Interviewer: An arginine on a helix of the target, a phage related protein from Neptunomonas, meets a tryptophan and two glutamates of our 79-residue minibinder.

The target sequence is: MKNNYQWLSDMLGKPWRAYATGENVEGVEAWDCWGVVVHAFYQLHGVALDRHLDIPTKSPRSFVRVVAQEITSGHWRQISHQKHGCVVLLATATRFHHIGIWLDINGGRLLHSTEGVGVALDSSAHLSNYNLVEYWEYVG

The starting binder is: VRERALRWLERLRENRRDEGYPAISAAYYVALAIGVEYEESGEDEEVARLAYRIAEEAFRAGNREEAARLVDELYERIR

Folding the sequences together gives this model.
Amino acid sequence: MKNNYQWLSDMLGKPWRAYATGENVEGVEAWDCWGVVVHAFYQLHGVALDRHLDIPTKSPRSFVRVVAQEITSGHWRQISHQKHGCVVLLATATRFHHIGIWLDINGGRLLHSTEGVGVALDSSAHLSNYNLVEYWEYVG
Amino acid sequence: VRERALRWLERLRENRRDEGYPAISAAYYVALAIGVEYEESGEDEEVARLAYRIAEEAFRAGNREEAARLVDELYERIR
């Protein structure tokens, strides 16, 4: 049981870096928001999601291109509530777009990496900071 | 740029009658992404501006019929 979360312990607190999927650059391992989701999906579901390395996430606005590619892929279904291992798409009124993964631990936690904050677990109360919250599950 | 945008829009148009498909959300995110594609490439600034307007209208409108109309408008502009 506790061994299922060693991967999570290893990444918590790591810094955010655009376009990062856990690479160690000059001694610093870092993760962007999609990179966290890709890693978590492999750990939770054994699914190797596309890293979209050909779609650089150089700016916050570039991330929506990854979302568009995934939403139109046919691999996802929107659901009405959180589920363990589902993706959480988030947006503010000012068009800040973000993504994380929901873990059914400690009453429910969002695992995500945010610029300036890094990899963190946040409670469901954190979701109230966003104007749009959507849940998506992988269907193959 | 154009080919990727059309592929995304065609997927939305293929699913417009599927009641389980989240047409509003898909229209919003796809239109935003198209705006970024055209803005960053510099290929057509007018398409970028239209795409951003369509994303905003889809987000604000909140219904499937308007989302479908907006998708068609963007598709016809690009095709």

How should we read the comparisons?

Designer: All structures and binding outcomes here are computed estimates, not measurements. That arginine is target Arg65, and its binder partners are Trp8 on helix 1 and Glu37 and Glu40 on helix 2. Each design makes substitutions in the current lead, initially the starting binder.

Interviewer: Is there any binding benefit from E39Q?

Designer: No predicted benefit, no harm. On helix 2, binder Glu39 forms a salt bridge with target Arg61, which glutamine only grazes. That bridge seems dispensable, and the starting binder remains the current lead.

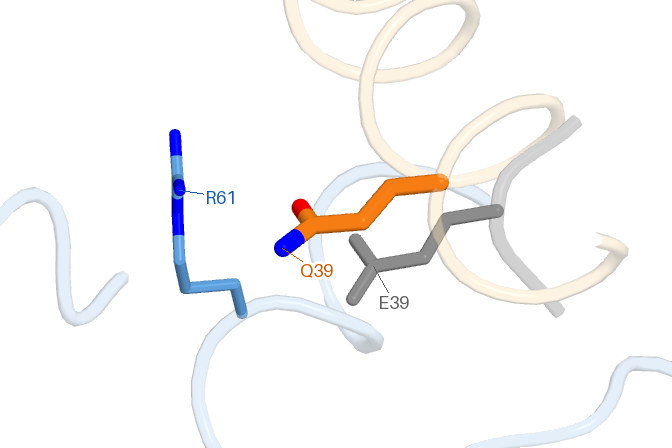
E39Q beside target Arg61, with the old side chain gray, the new one orange and target residues blue. Each close-up shows one of several predicted models, with close polar atoms joined by dashes; some don't hold up in repeat predictions, and the text doesn't count them.

Interviewer: Choose one label for E37D: beneficial, detrimental or neutral.

Designer: Neutral, as predicted, so Glu37 stays. The shorter aspartate keeps the salt bridge to target Arg65, although it and binder Trp8 no longer pack against that arginine.

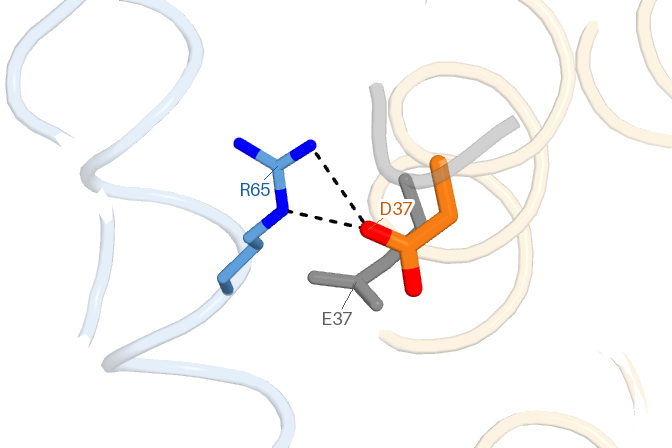
E37D beside target Arg65.

Interviewer: I need a binder at least as good as the current lead. Does E37R clear that bar?

Designer: No, it is predicted to fall far short. The new arginine still lies against target Arg65, but two neighboring positive charges replace the salt bridge. Repulsion is the likely cost.

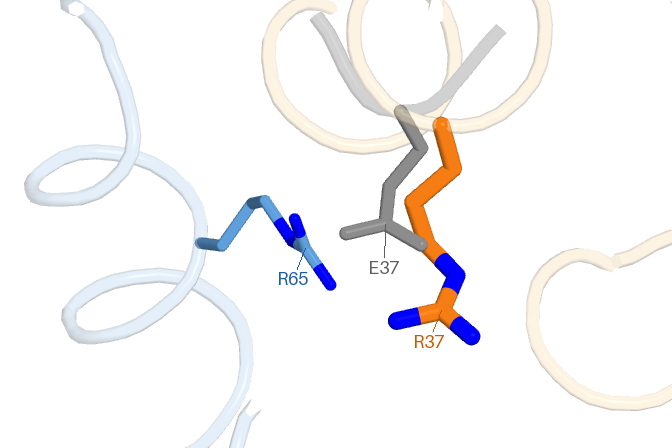
E37R beside target Arg65.

Interviewer: Any benefit from L12R, Y21W and Y28W together?

Designer: None. The set is a large predicted liability. Binder position 12, on helix 1, hardly reaches target Thr72 either way, while loop residue 21 moves onto target Leu132. On helix 2, Trp28 contacts target Ala91, Thr94, His97 and Leu132 but lacks tyrosine's hydrogen bond to His97. Binder Glu56 also loses its bridge to target Arg95. The polar losses may outweigh the added packing, though no single substitution can be blamed.

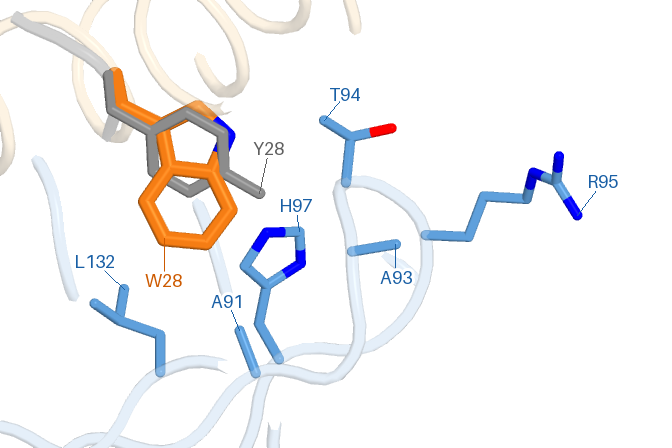
Y28W among target Ala91, Ala93, Thr94, Arg95, His97 and Leu132.

Interviewer: Which label fits E56V?

Designer: Neutral in the prediction, so it isn't kept. On helix 3, valine gives up the salt bridge to target Arg95 and merely brushes Thr94. Losing that bridge alone therefore probably doesn't explain the previous design.

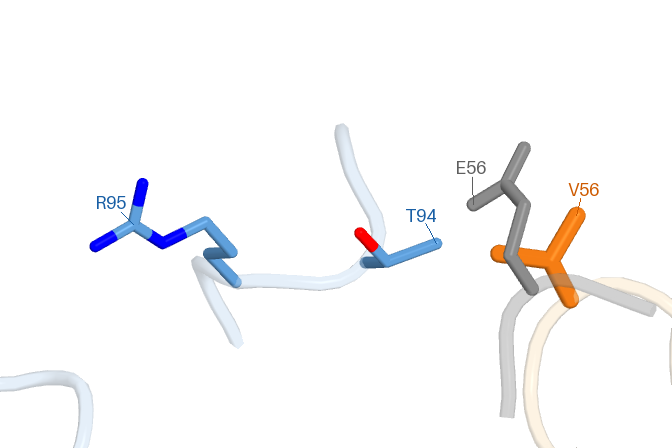
E56V near target Thr94 and Arg95.

Interviewer: Does N15R at least match the current lead?

Designer: Yes, it surpasses it in predicted binding and becomes the current lead. Binder Asn15, on helix 1, has no consistent partner. Arginine hydrogen-bonds to the backbone of target Thr72 and Ser73 and rests against Ser73 and Gly74. A target helix ends there, and its exposed carbonyls plausibly suit a long, positive hydrogen-bond donor.

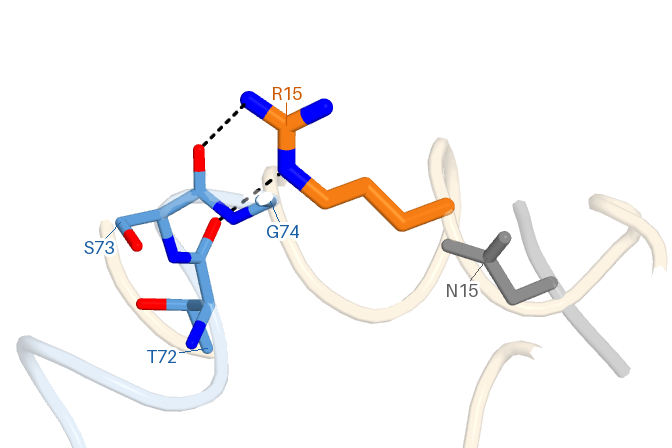
N15R with target Thr72, Ser73 and Gly74.

Interviewer: Does Y52E bring any benefit?

Designer: Neither benefit nor harm is predicted, so Tyr52 stays. This helix 3 position trades a hydrogen bond to target Arg61 for a salt bridge to target Arg95, apparently an even exchange.

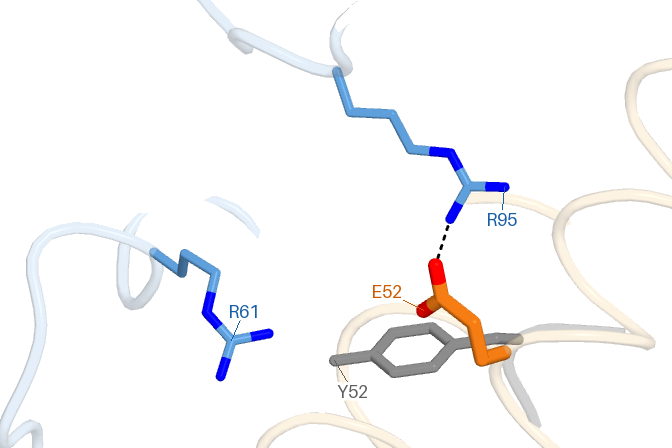
Y52E with target Arg61 and Arg95.

Interviewer: How would you label R4F, A33V and E37T combined?

Designer: Strongly detrimental, by prediction. In the current lead, binder Arg4 on helix 1 skims the target loop from Asp54 to Pro56, Ala33 on helix 2 sits against target Val64, and Glu37 pairs with target Arg65. The new design cannot be placed reliably on the target, so there are no new contacts to explain the drop.

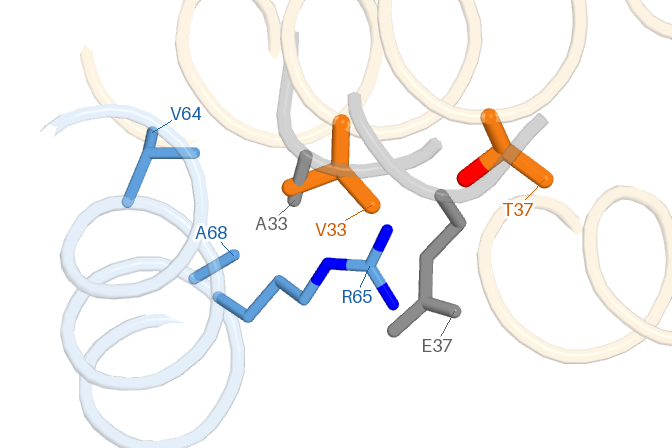
A33V and E37T with target Val64, Arg65 and Ala68.

Interviewer: Does a design with W8R, S25R and E37L clear the bar?

Designer: No, its modelled binding falls far short. Binder Trp8 covers target Arg65 and Ala68 and hydrogen-bonds to Gln69. Arginine forfeits all that and puts positive charge near Arg65, just as Leu37 removes a salt bridge there. On helix 2, binder Arg25 gains a bridge to target Glu134, but the disruption around Arg65 probably dominates.

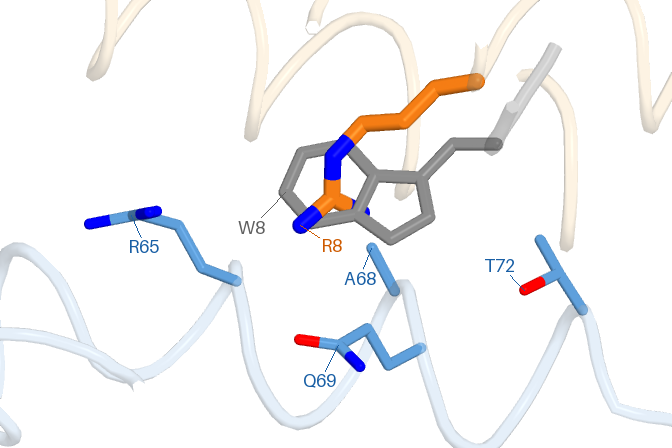
W8R with target Arg65, Ala68, Gln69 and Thr72.

Interviewer: Any benefit from S25R alone?

Designer: Yes, a predicted benefit, and it joins N15R in the current lead. Serine's hydrogen bond to target Glu134 becomes a salt bridge, and the longer side chain lies against target Trp136. An acid beside an aromatic ring is a natural setting for arginine. This suggests that W8R, E37L or both cause the previous drop.

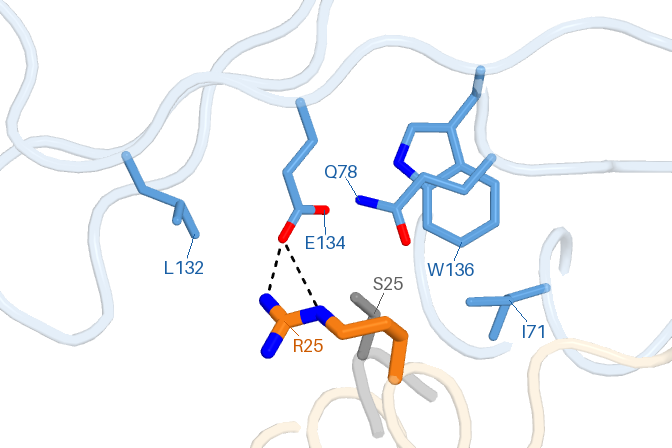
S25R among target Ile71, Gln78, Leu132, Glu134 and Trp136.

Interviewer: Is E37Q beneficial, detrimental or neutral?

Designer: Neutral, as modelled, and it isn't carried forward. Glutamine keeps the packing against target Arg65 without the salt bridge. Binder Arg4 gains a bridge to target Asp54, which may compensate.

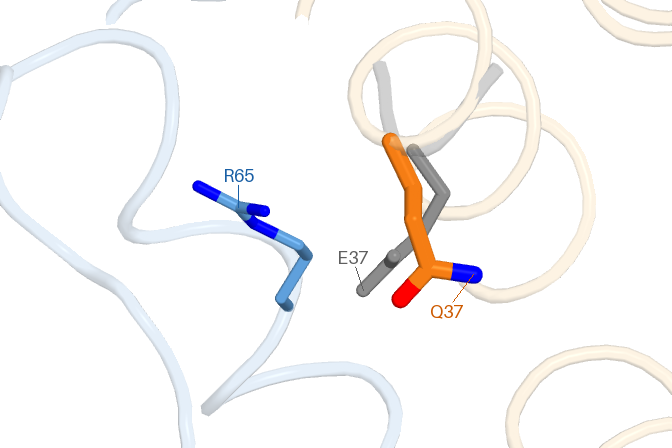
E37Q beside target Arg65.

Interviewer: Is a design with R15L, Y21M and R25S as good as the current lead?

Designer: No, it is expected to bind far less well. Binder Leu15 touches target Thr72 but cannot make arginine's hydrogen bonds to the backbone. Met21 swaps a hydrogen bond to target Ile71's backbone for packing against Ile71 and Trp136. Ser25 returns to a simple hydrogen bond with target Glu134. Removing both helpful arginines is a plausible cause, though methionine's share is unknown.

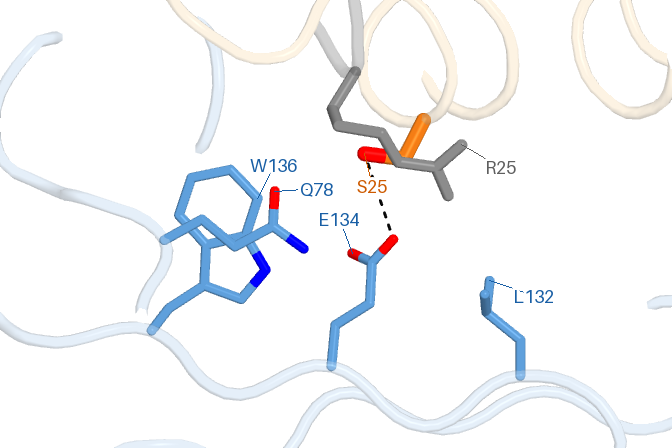
R25S with target Gln78, Leu132, Glu134 and Trp136.

Interviewer: Is anything gained from E37P?

Designer: No gain and no harm are predicted, so the current lead stands. Proline loses the salt bridge and nearly all contact with target Arg65, and it usually strains a helix. New contacts from binder Arg4 to target Asp54 and Ile55 may offset that.

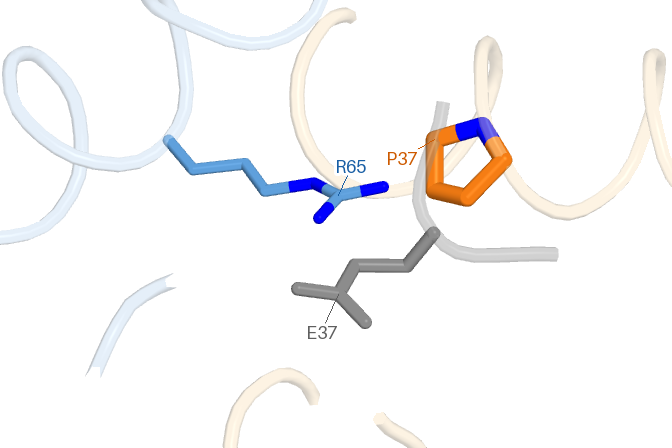
E37P beside target Arg65.

Interviewer: What label goes on W8Y, L32K and A33I together?

Designer: Detrimental, by a large predicted margin. Binder Tyr8 keeps the hydrogen bond to target Gln69 but loses tryptophan's packing against Arg65 and Thr72. On helix 2, Lys32 stays on target Val64 but leaves Arg95, while Ile33 extends from target Val64 to Arg65 and Ala68. A smaller ring, a charge at a nonpolar contact and crowding could each contribute, and this design doesn't separate them.

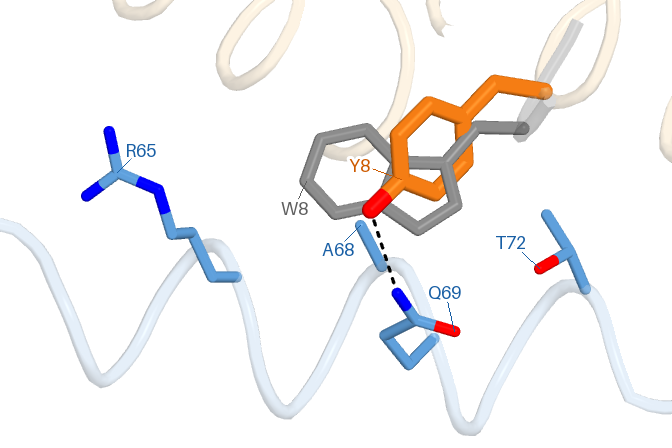
W8Y with target Arg65, Ala68, Gln69 and Thr72.

Interviewer: Does combining Y21F, Y52E and F59A meet the bar?

Designer: Yes, it is predicted to surpass it, and all three enter the current lead. Binder Phe21 loses the hydrogen bond to target Ile71's backbone but rests on Thr72 as well as Gly74. Glu52 turns packing against target Arg95 into a salt bridge. Binder Ala59, on helix 3, gives up contact with target Leu132. Y52E alone is neutral in an earlier background, so the credit belongs to the set.

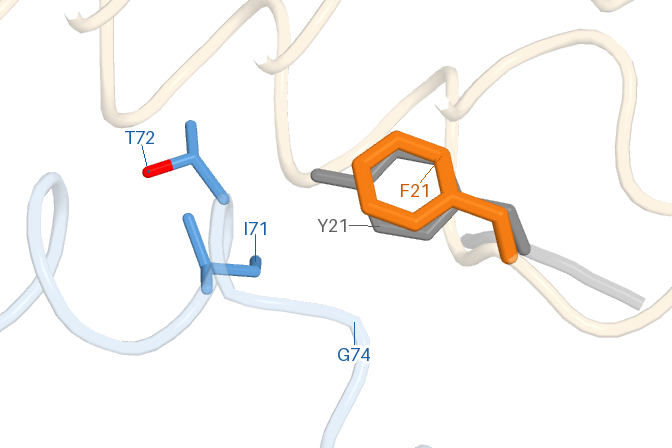
Y21F with target Ile71, Thr72 and Gly74.

Interviewer: Any binding benefit from L12P?

Designer: None. It's a predicted liability. Proline makes closer contact with target Thr72 than leucine does, but binder Arg15 loses its hydrogen bond and packing with target Ser73. Proline may distort helix 1 and displace that arginine.

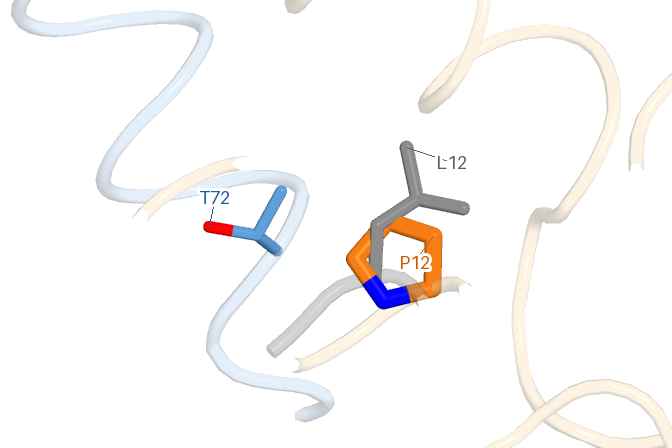
L12P beside target Thr72.

Interviewer: Which design is best overall?

Designer: The one carrying N15R, Y21F, S25R, Y52E and F59A. It is predicted to bind far better than the start, with a confidently modelled interface.

Its sequence is: VRERALRWLERLRERRRDEGFPAIRAAYYVALAIGVEYEESGEDEEVARLAERIAEEAARAGNREEAARLVDELYERIR

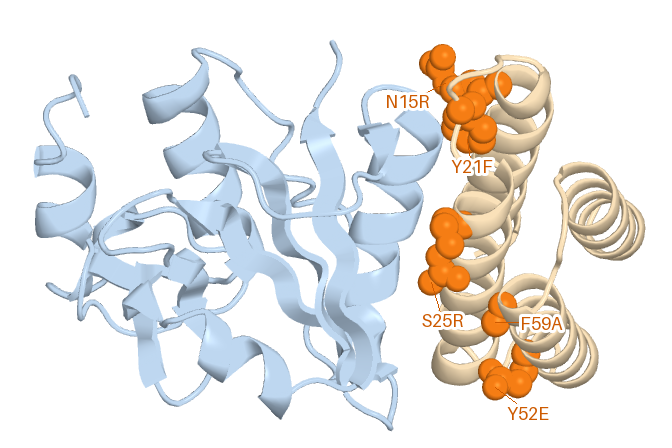
The whole final complex, with the target pale blue, the binder pale orange and side chains that differ from the start as orange spheres.

Interviewer: What does this target want from a binder?

Designer: The predictions most clearly favor arginines at binder positions 15 and 25, one reaching the backbone of target Thr72 and Ser73, the other meeting target Glu134 and Trp136. They favor binder Phe21, Glu52 and Ala59 as a group.

They also favor keeping the binder's large Trp8, nonpolar Leu32 and small Ala33 against the target helix, although that evidence comes only from combined substitutions. Binder Tyr29 covers target Val67, Ile71 and Leu89, but is never varied.

Individual salt bridges from binder positions 37, 39 and 56 appear optional. Position 37 accepts aspartate, glutamine and even proline, so the thing to avoid there seems to be positive charge facing target Arg65. The predictions also disfavor proline at binder position 12, one helical turn from Arg15.